Scientist: The target is an Archease domain-containing protein from Nitrospirota.

Target sequence: MKFRVLDISGDVGLSAFGKSIDEAFINVATGMYSLITNLDAIKEERTIDVSVESNSPDSLLVSWLNELIFHFDAYGFTGKKIIITEFTPALTSVRVDSDLPPRGGGMWVGEAYKLKATISGEEFDPERHEGKLLIKAATYHKLRIEKLDDIWEIDVIFDI

Starting minibinder: MSEEIEVAEDERARALRVLRAIKDAYFVAVKAGDKEKAERFLRRYFAMVRILYRIRKKLRELEQ

The structures and binding effects here are computed, so they are presumably reasonable guesses rather than measurements.

In the first round, does F27S make the binder stick better?

Colleague: No, predicted binding stays roughly where it is, so we keep the starting design. Phe27, on the binder's first helix, rests against target Leu134, Ile135, Lys136 and Ile160. Serine instead hydrogen-bonds to target Asp159 and the Ile160 backbone, while binder Asp24 gains a salt bridge to target Lys136. The polar gains may offset the lost packing.

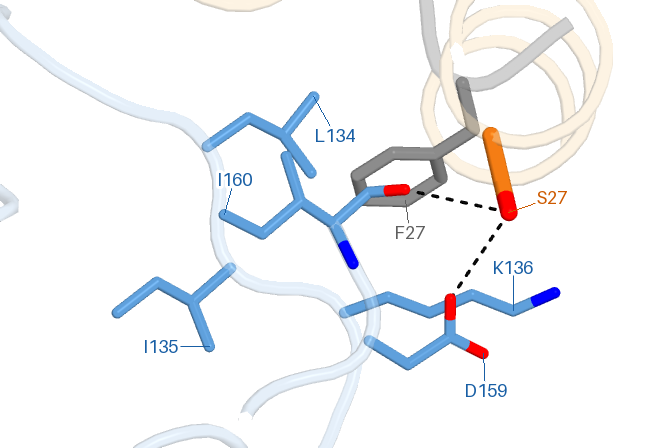
F27S beside target Leu134, Ile135, Lys136, Asp159 and Ile160, with the old side chain gray, the new one orange and target residues blue. Dashes in these pictures mark polar contacts in a single prediction; a bond that most other predictions lack is treated as absent in the text.

Scientist: Does K23E+F27Y+Y45F give the target a stronger partner?

Colleague: No, a far weaker one is predicted, with no reliable placement. Binder Lys23, on the first helix, normally forms a salt bridge with target Asp73, lies against Leu134 and hydrogen-bonds to the Ile135 backbone. Glutamate could repel Asp73. But the binder's aromatic residues at 27 and 45, both touching target Leu134, change too, so the blame is uncertain.

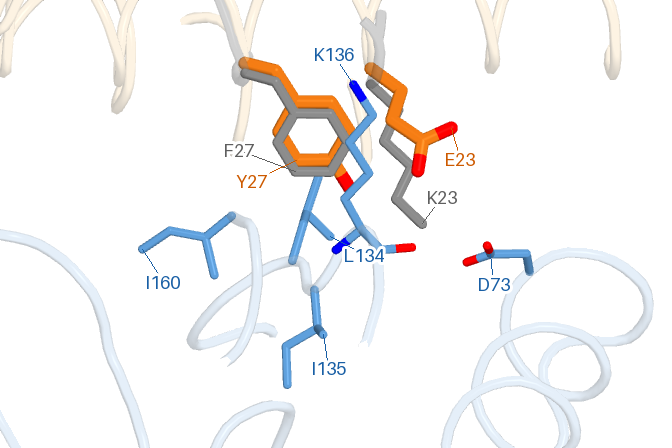
F27Y and K23E with target Asp73, Leu134, Ile135, Lys136 and Ile160.

Scientist: Any binding penalty from F46P?

Colleague: Yes, a large predicted penalty, and the binder finds no convincing position. Phe46, on its second helix, nestles against target Phe124, Gly131 and Leu134. Proline removes that ring and lacks the backbone NH a helix needs, so it probably harms both the contact and the helix.

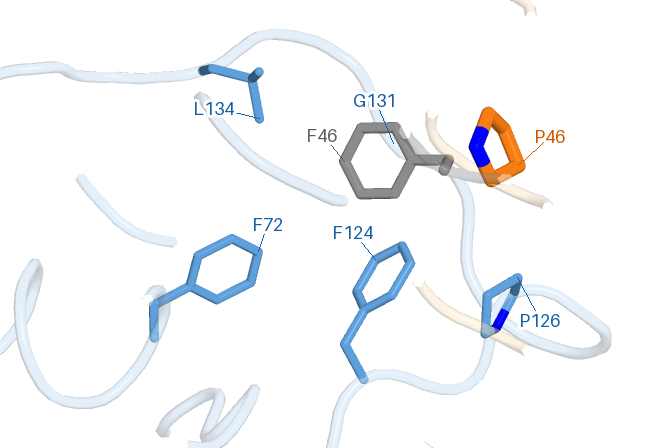
F46P, laid onto the earlier design's pose, with target Phe72, Phe124, Pro126, Gly131 and Leu134.

Scientist: Pick the word for binding with L42I+F46L+R60K: stronger or weaker?

Colleague: Much weaker in the prediction, which leaves the docking uncertain. Along the binder's second helix, Leu42 meets target Leu133 and Leu134, Phe46 covers the neighboring loop surface, and Arg60 pairs with target Glu123. The replacements keep the hydrophobicity or charge but alter shape and reach. Fit may matter here, though no single change is isolated.

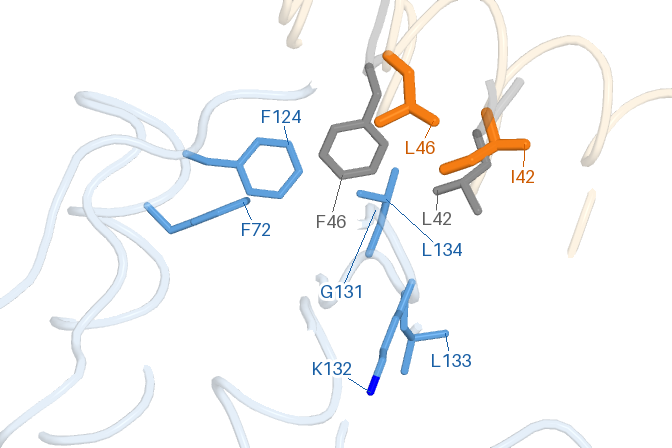
F46L and L42I with target Phe72, Phe124, Gly131, Lys132, Leu133 and Leu134.

Scientist: Rate Y26W: helps, hurts or neutral?

Colleague: It hurts predicted binding. Tyr26, on the binder's first helix, leans on target Leu134. Tryptophan keeps that contact and also reaches target Leu133 and Ile160, so the contacts alone don't explain the loss. The larger ring may fit awkwardly.

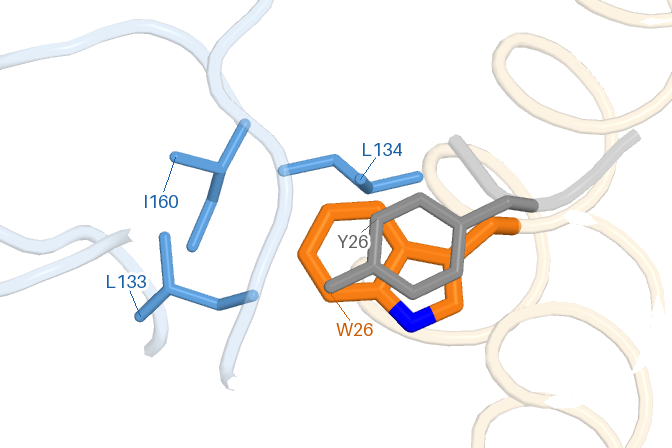
Y26W with target Leu133, Leu134 and Ile160.

Scientist: Does V49T improve the binder's grip?

Colleague: No, computed binding is about the same, and valine stays. Val49, on the binder's second helix, sits against target Pro126, whereas threonine only grazes Pro126 and Phe124. The side chains are similar in size and branching, which may explain why the hydroxyl is tolerated.

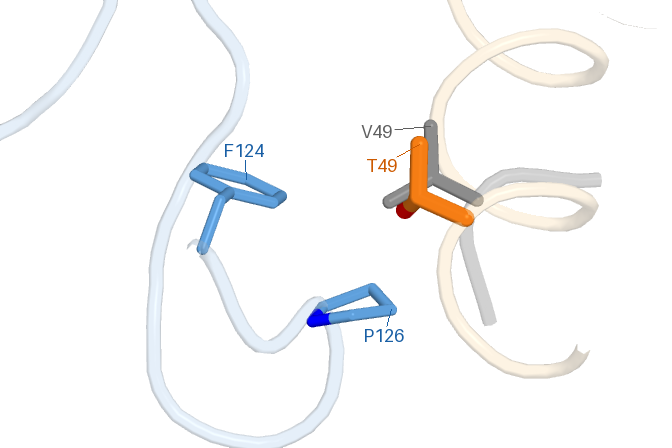
V49T with target Phe124 and Pro126.

Scientist: Would K23R+L42V+Y53F make a stronger partner?

Colleague: No, the prediction is for a much weaker one, without a trustworthy binding arrangement. Arginine keeps the binder's positive charge near target Asp73 but changes its geometry. Valine shortens the reach toward target Leu133 and Leu134, and binder Tyr53, beside target Glu123 and Asp125, loses its hydroxyl. Any of these could contribute.

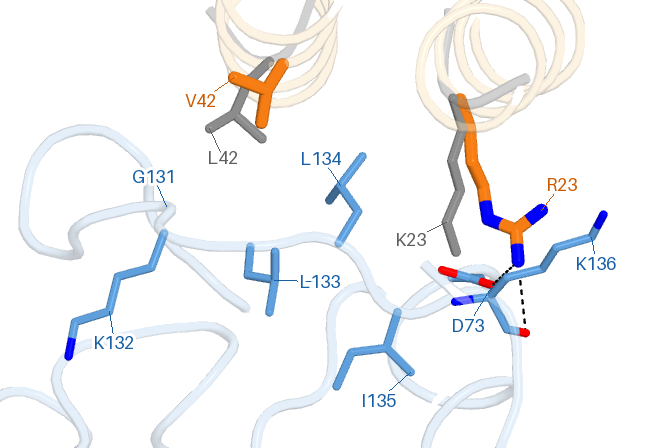
K23R and L42V with target Asp73, Gly131, Lys132, Leu133, Leu134, Ile135 and Lys136.

Scientist: Is there a cost to R56K?

Colleague: Yes, a predicted penalty. Arg56, on the binder's second helix, hydrogen-bonds to the backbone of target Ala74 and Tyr75, lies along Tyr75 and Glu123, and forms a salt bridge with Glu123. Lysine keeps only the salt bridge. Charge alone seems insufficient, since arginine's broad guanidinium group can donate hydrogen bonds to several partners at once.

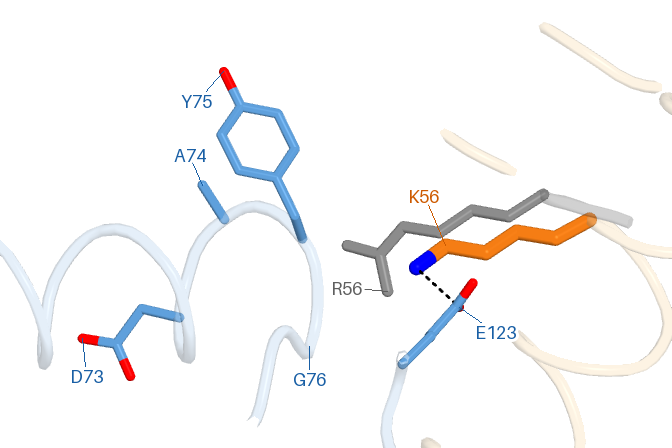
R56K with target Asp73, Ala74, Tyr75, Gly76 and Glu123.

Scientist: With F46Y, is binding stronger or weaker?

Colleague: Stronger, as modelled, and this becomes the working design. The binder's ring still meets target Phe124 and Gly131, although its Leu134 contact drops out in this comparison. Binder Val30 also loses target Ile160, and binder Leu42 loses target Leu133. A hydroxyl might suit the loop's polar backbone, but no new hydrogen bond appears, so the contacts leave the gain unexplained.

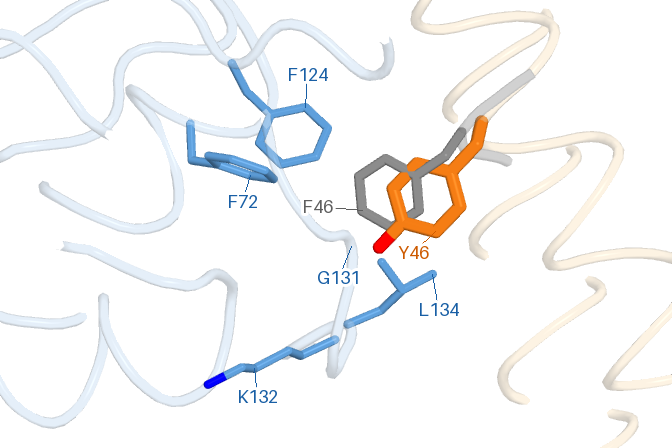
F46Y with target Phe72, Phe124, Gly131, Lys132 and Leu134.

Scientist: How would you rate K23E+R50M+Y53H on that working design?

Colleague: It hurts badly in the prediction, and no dependable complex emerges. Besides reversing the charge facing target Asp73, it removes the positive charge that binder Arg50, on the second helix, offers target Glu127. Histidine also replaces the binder's tyrosine beside target Glu123, Phe124 and Asp125. Lost charge pairing is a plausible cause.

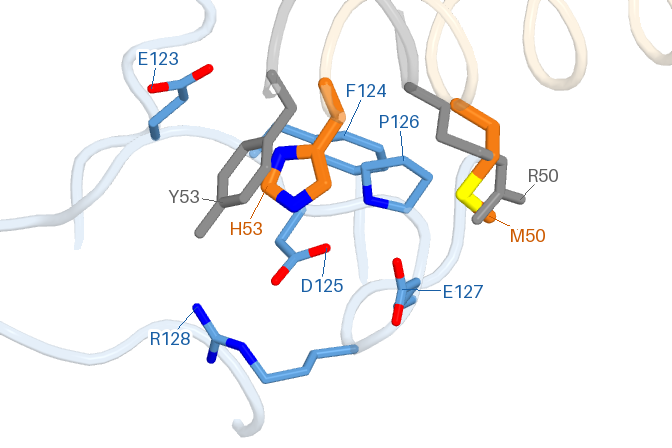
Y53H and R50M with target Glu123, Phe124, Asp125, Pro126, Glu127 and Arg128.

Scientist: Does F27S+R50K+Y53V make the binder hold on better?

Colleague: Yes, it improves predicted binding, and all three changes join Tyr46 in the working design. Binder Ser27 trades ring packing for a hydrogen bond to the target's Ile160 backbone. Lys50 preserves arginine's contact with target Pro126 and its salt bridge to Glu127, while Val53 only brushes target Glu123, Phe124 and Pro126. Binder Asp24 now pairs with target Lys136, and binder Tyr26 and Val30 reach target Ile160. The smaller side chains may let the helices settle closer, but no single change earns the credit, and F27S alone is neutral in the starting design.

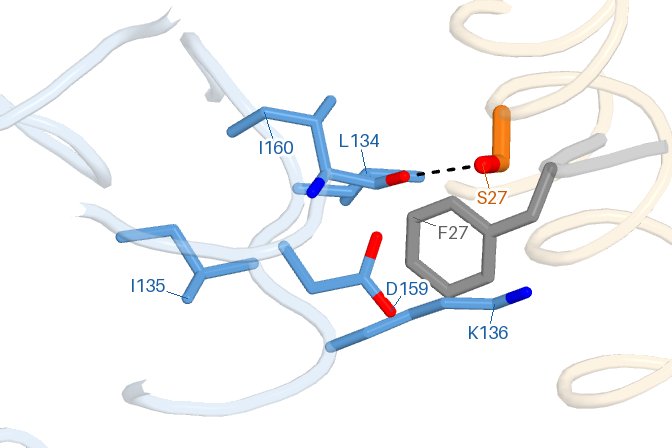
F27S with target Leu134, Ile135, Lys136, Asp159 and Ile160.

Scientist: Does the target get a stronger partner from R12E+S27E+Y45F?

Colleague: No, a far weaker one is expected, with its position unresolved. Arg12, on the binder's first helix, only skims target Ala74, and Tyr45, on the second, rests on target Leu134. Glutamate at binder position 27 would bring negative charge near target Asp159 and the chain end at Ile160. Repulsion is possible, but its effect can't be separated from the other changes.

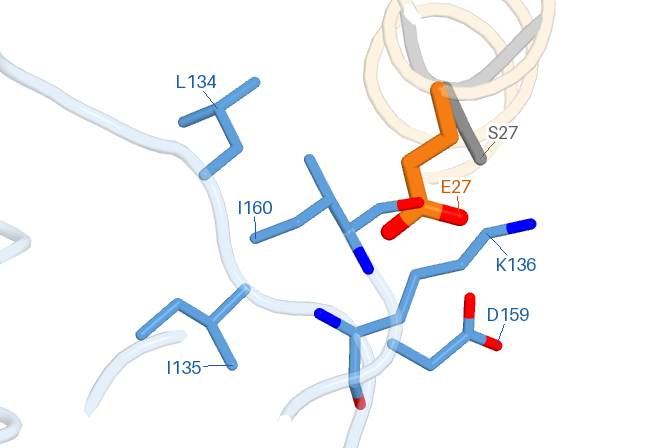
S27E, laid onto the earlier design's pose, with target Leu134, Ile135, Lys136, Asp159 and Ile160.

Scientist: Does V49F carry a penalty?

Colleague: Yes, predicted binding is weaker. Where binder Val49 meets target Pro126, phenylalanine also reaches Phe72, Gly76 and Phe124. That broader contact brings no benefit. Since threonine is tolerated earlier, I infer that this spot suits a compact side chain and that a ring crowds it.

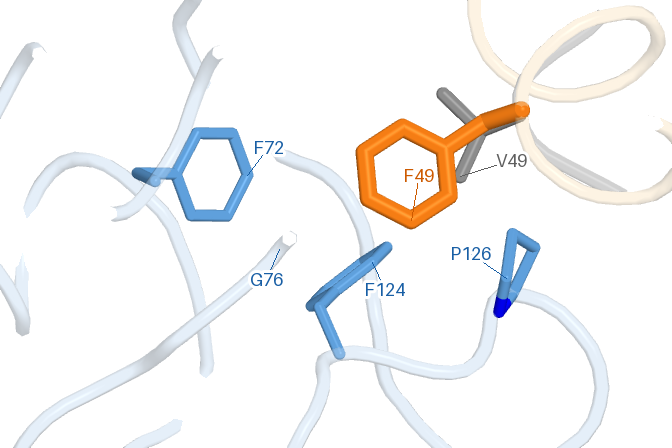
V49F with target Phe72, Gly76, Phe124 and Pro126.

Scientist: Stronger or weaker with R12P+K23E+Y26N?

Colleague: Far weaker by the prediction, with no credible docking. Proline may distort the binder's first helix, glutamate removes the positive partner of target Asp73, and asparagine takes away the ring covering target Leu134 and Ile160. Each could plausibly do damage.

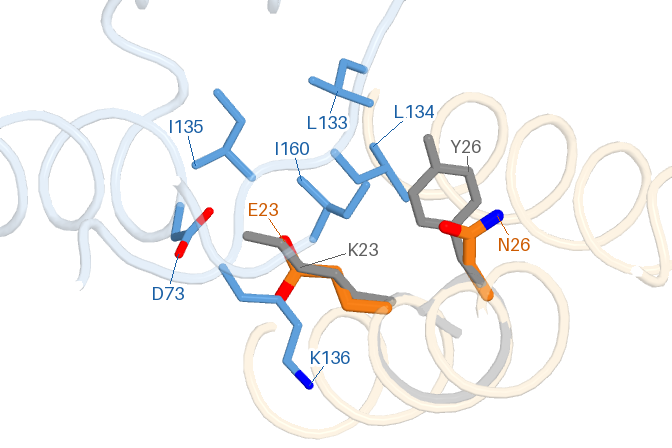
K23E and Y26N with target Asp73, Leu133, Leu134, Ile135, Lys136 and Ile160.

Scientist: Does V30T+Y45F+Y46E help, hurt or do neither?

Colleague: It hurts computed binding a great deal. Binder Thr30 keeps valine's contact with target Ile160, and Phe45 keeps target Leu134 while adding Phe72. In the working design, binder Tyr46 spans target Phe124, Pro126, Gly131 and Leu134. Glutamate retains Pro126 and hydrogen-bonds to the Gly131 backbone, but gives up Phe124 and Leu134. I suspect the charge on this hydrophobic patch, though it isn't tested alone.

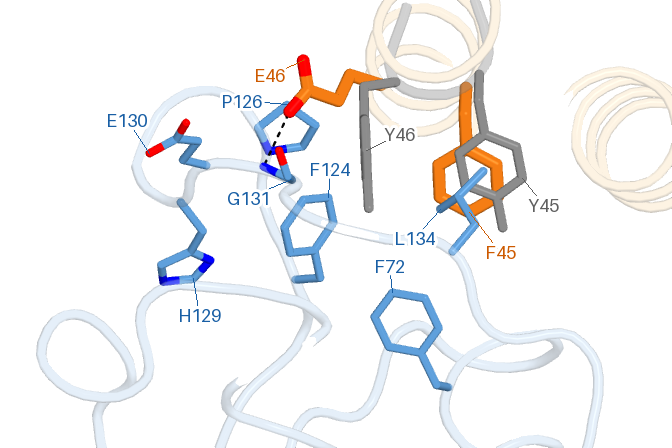
Y46E and Y45F with target Phe72, Phe124, Pro126, His129, Glu130, Gly131 and Leu134.

Scientist: Does the binder stick better with K23Q+V30N+R60N?

Colleague: No, predicted binding is much worse, and the placement is unreliable. Neutral amides can't maintain the binder's salt bridges to target Asp73 and Glu123, and asparagine at position 30 puts a polar group against target Ile160. The losses may add up.

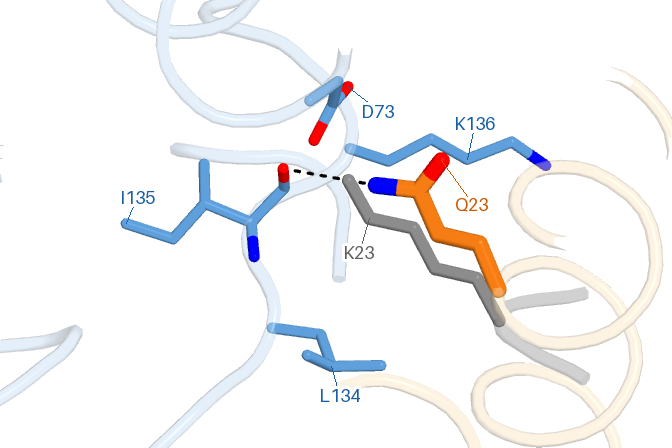
K23Q with target Asp73, Leu134, Ile135 and Lys136.

Scientist: Is K23P+Y45Q+R56K a stronger partner than the working design?

Colleague: No, it is modelled as far weaker. The binder adopts a different pose, in which none of the changed residues keeps a consistent hold on the target. The binder loses Lys23's link to target Asp73, Tyr45's ring against target Leu134 and Arg56's backbone hydrogen bonds. R56K is unfavorable alone in an earlier round, and proline may also disturb the first helix.

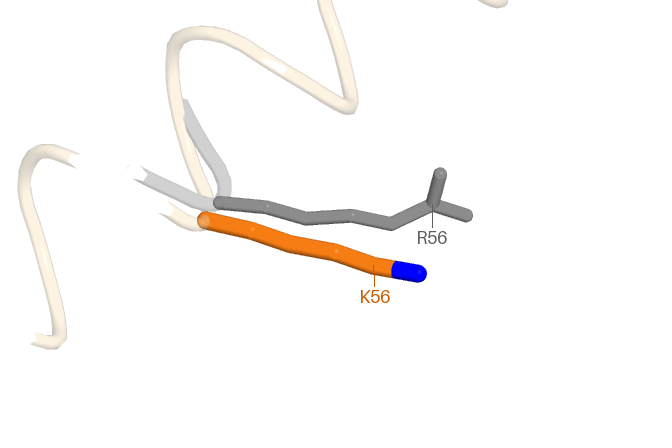
R56K, with the old binder laid onto the new pose and no target residue close enough to be drawn.

Scientist: Which design comes out best overall?

Colleague: The one carrying F27S+F46Y+R50K+Y53V. It is predicted to bind far better than the start, and its modelled interface is confident.

Final design: MSEEIEVAEDERARALRVLRAIKDAYSVAVKAGDKEKAERFLRRYYAMVKILVRIRKKLRELEQ

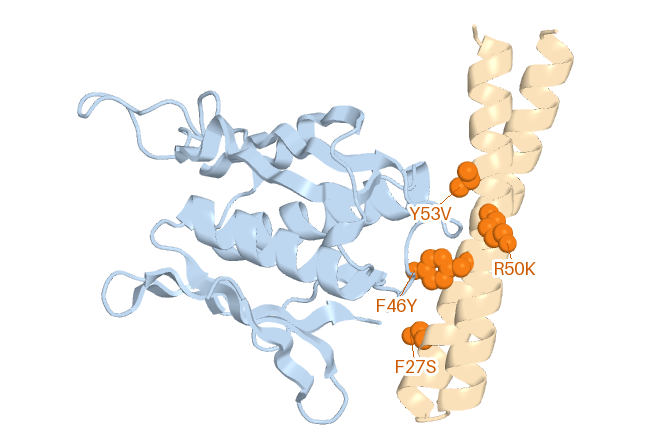
The whole final complex, with the target pale blue, the binder pale orange and the side chains that differ from the start as orange spheres.

Scientist: So what does this target want from a binder?

Colleague: The predictions favor hydrophobic cover for its loops, surrounded by matched charges. Binder Tyr26, Leu42, Tyr45 and Tyr46 gather around target Leu134, and binder Val30 meets target Ile160. Position 46 favors an aromatic ring, with tyrosine ahead of phenylalanine, while position 49 favors something compact against target Pro126. Small residues are accommodated at 27 and 53, with Ser27 bonding to the target's backbone.

Around that core, binder Lys23 pairs with target Asp73, Asp24 with Lys136, Lys31 with Asp159, Lys50 with Glu127, and Arg56 and Arg60 with Glu123. Position 56 favors arginine over lysine, apparently for its backbone hydrogen bonds. Lys23 looks worth keeping, since every variant replacing it fares far worse in the predictions, though always alongside other changes.

The predictions argue against tryptophan at 26, phenylalanine at 49 and proline at 46. Less certainly, they discourage other helix prolines and acidic side chains facing the target's acidic or hydrophobic patches. They favor a close fit over simply touching more of the target.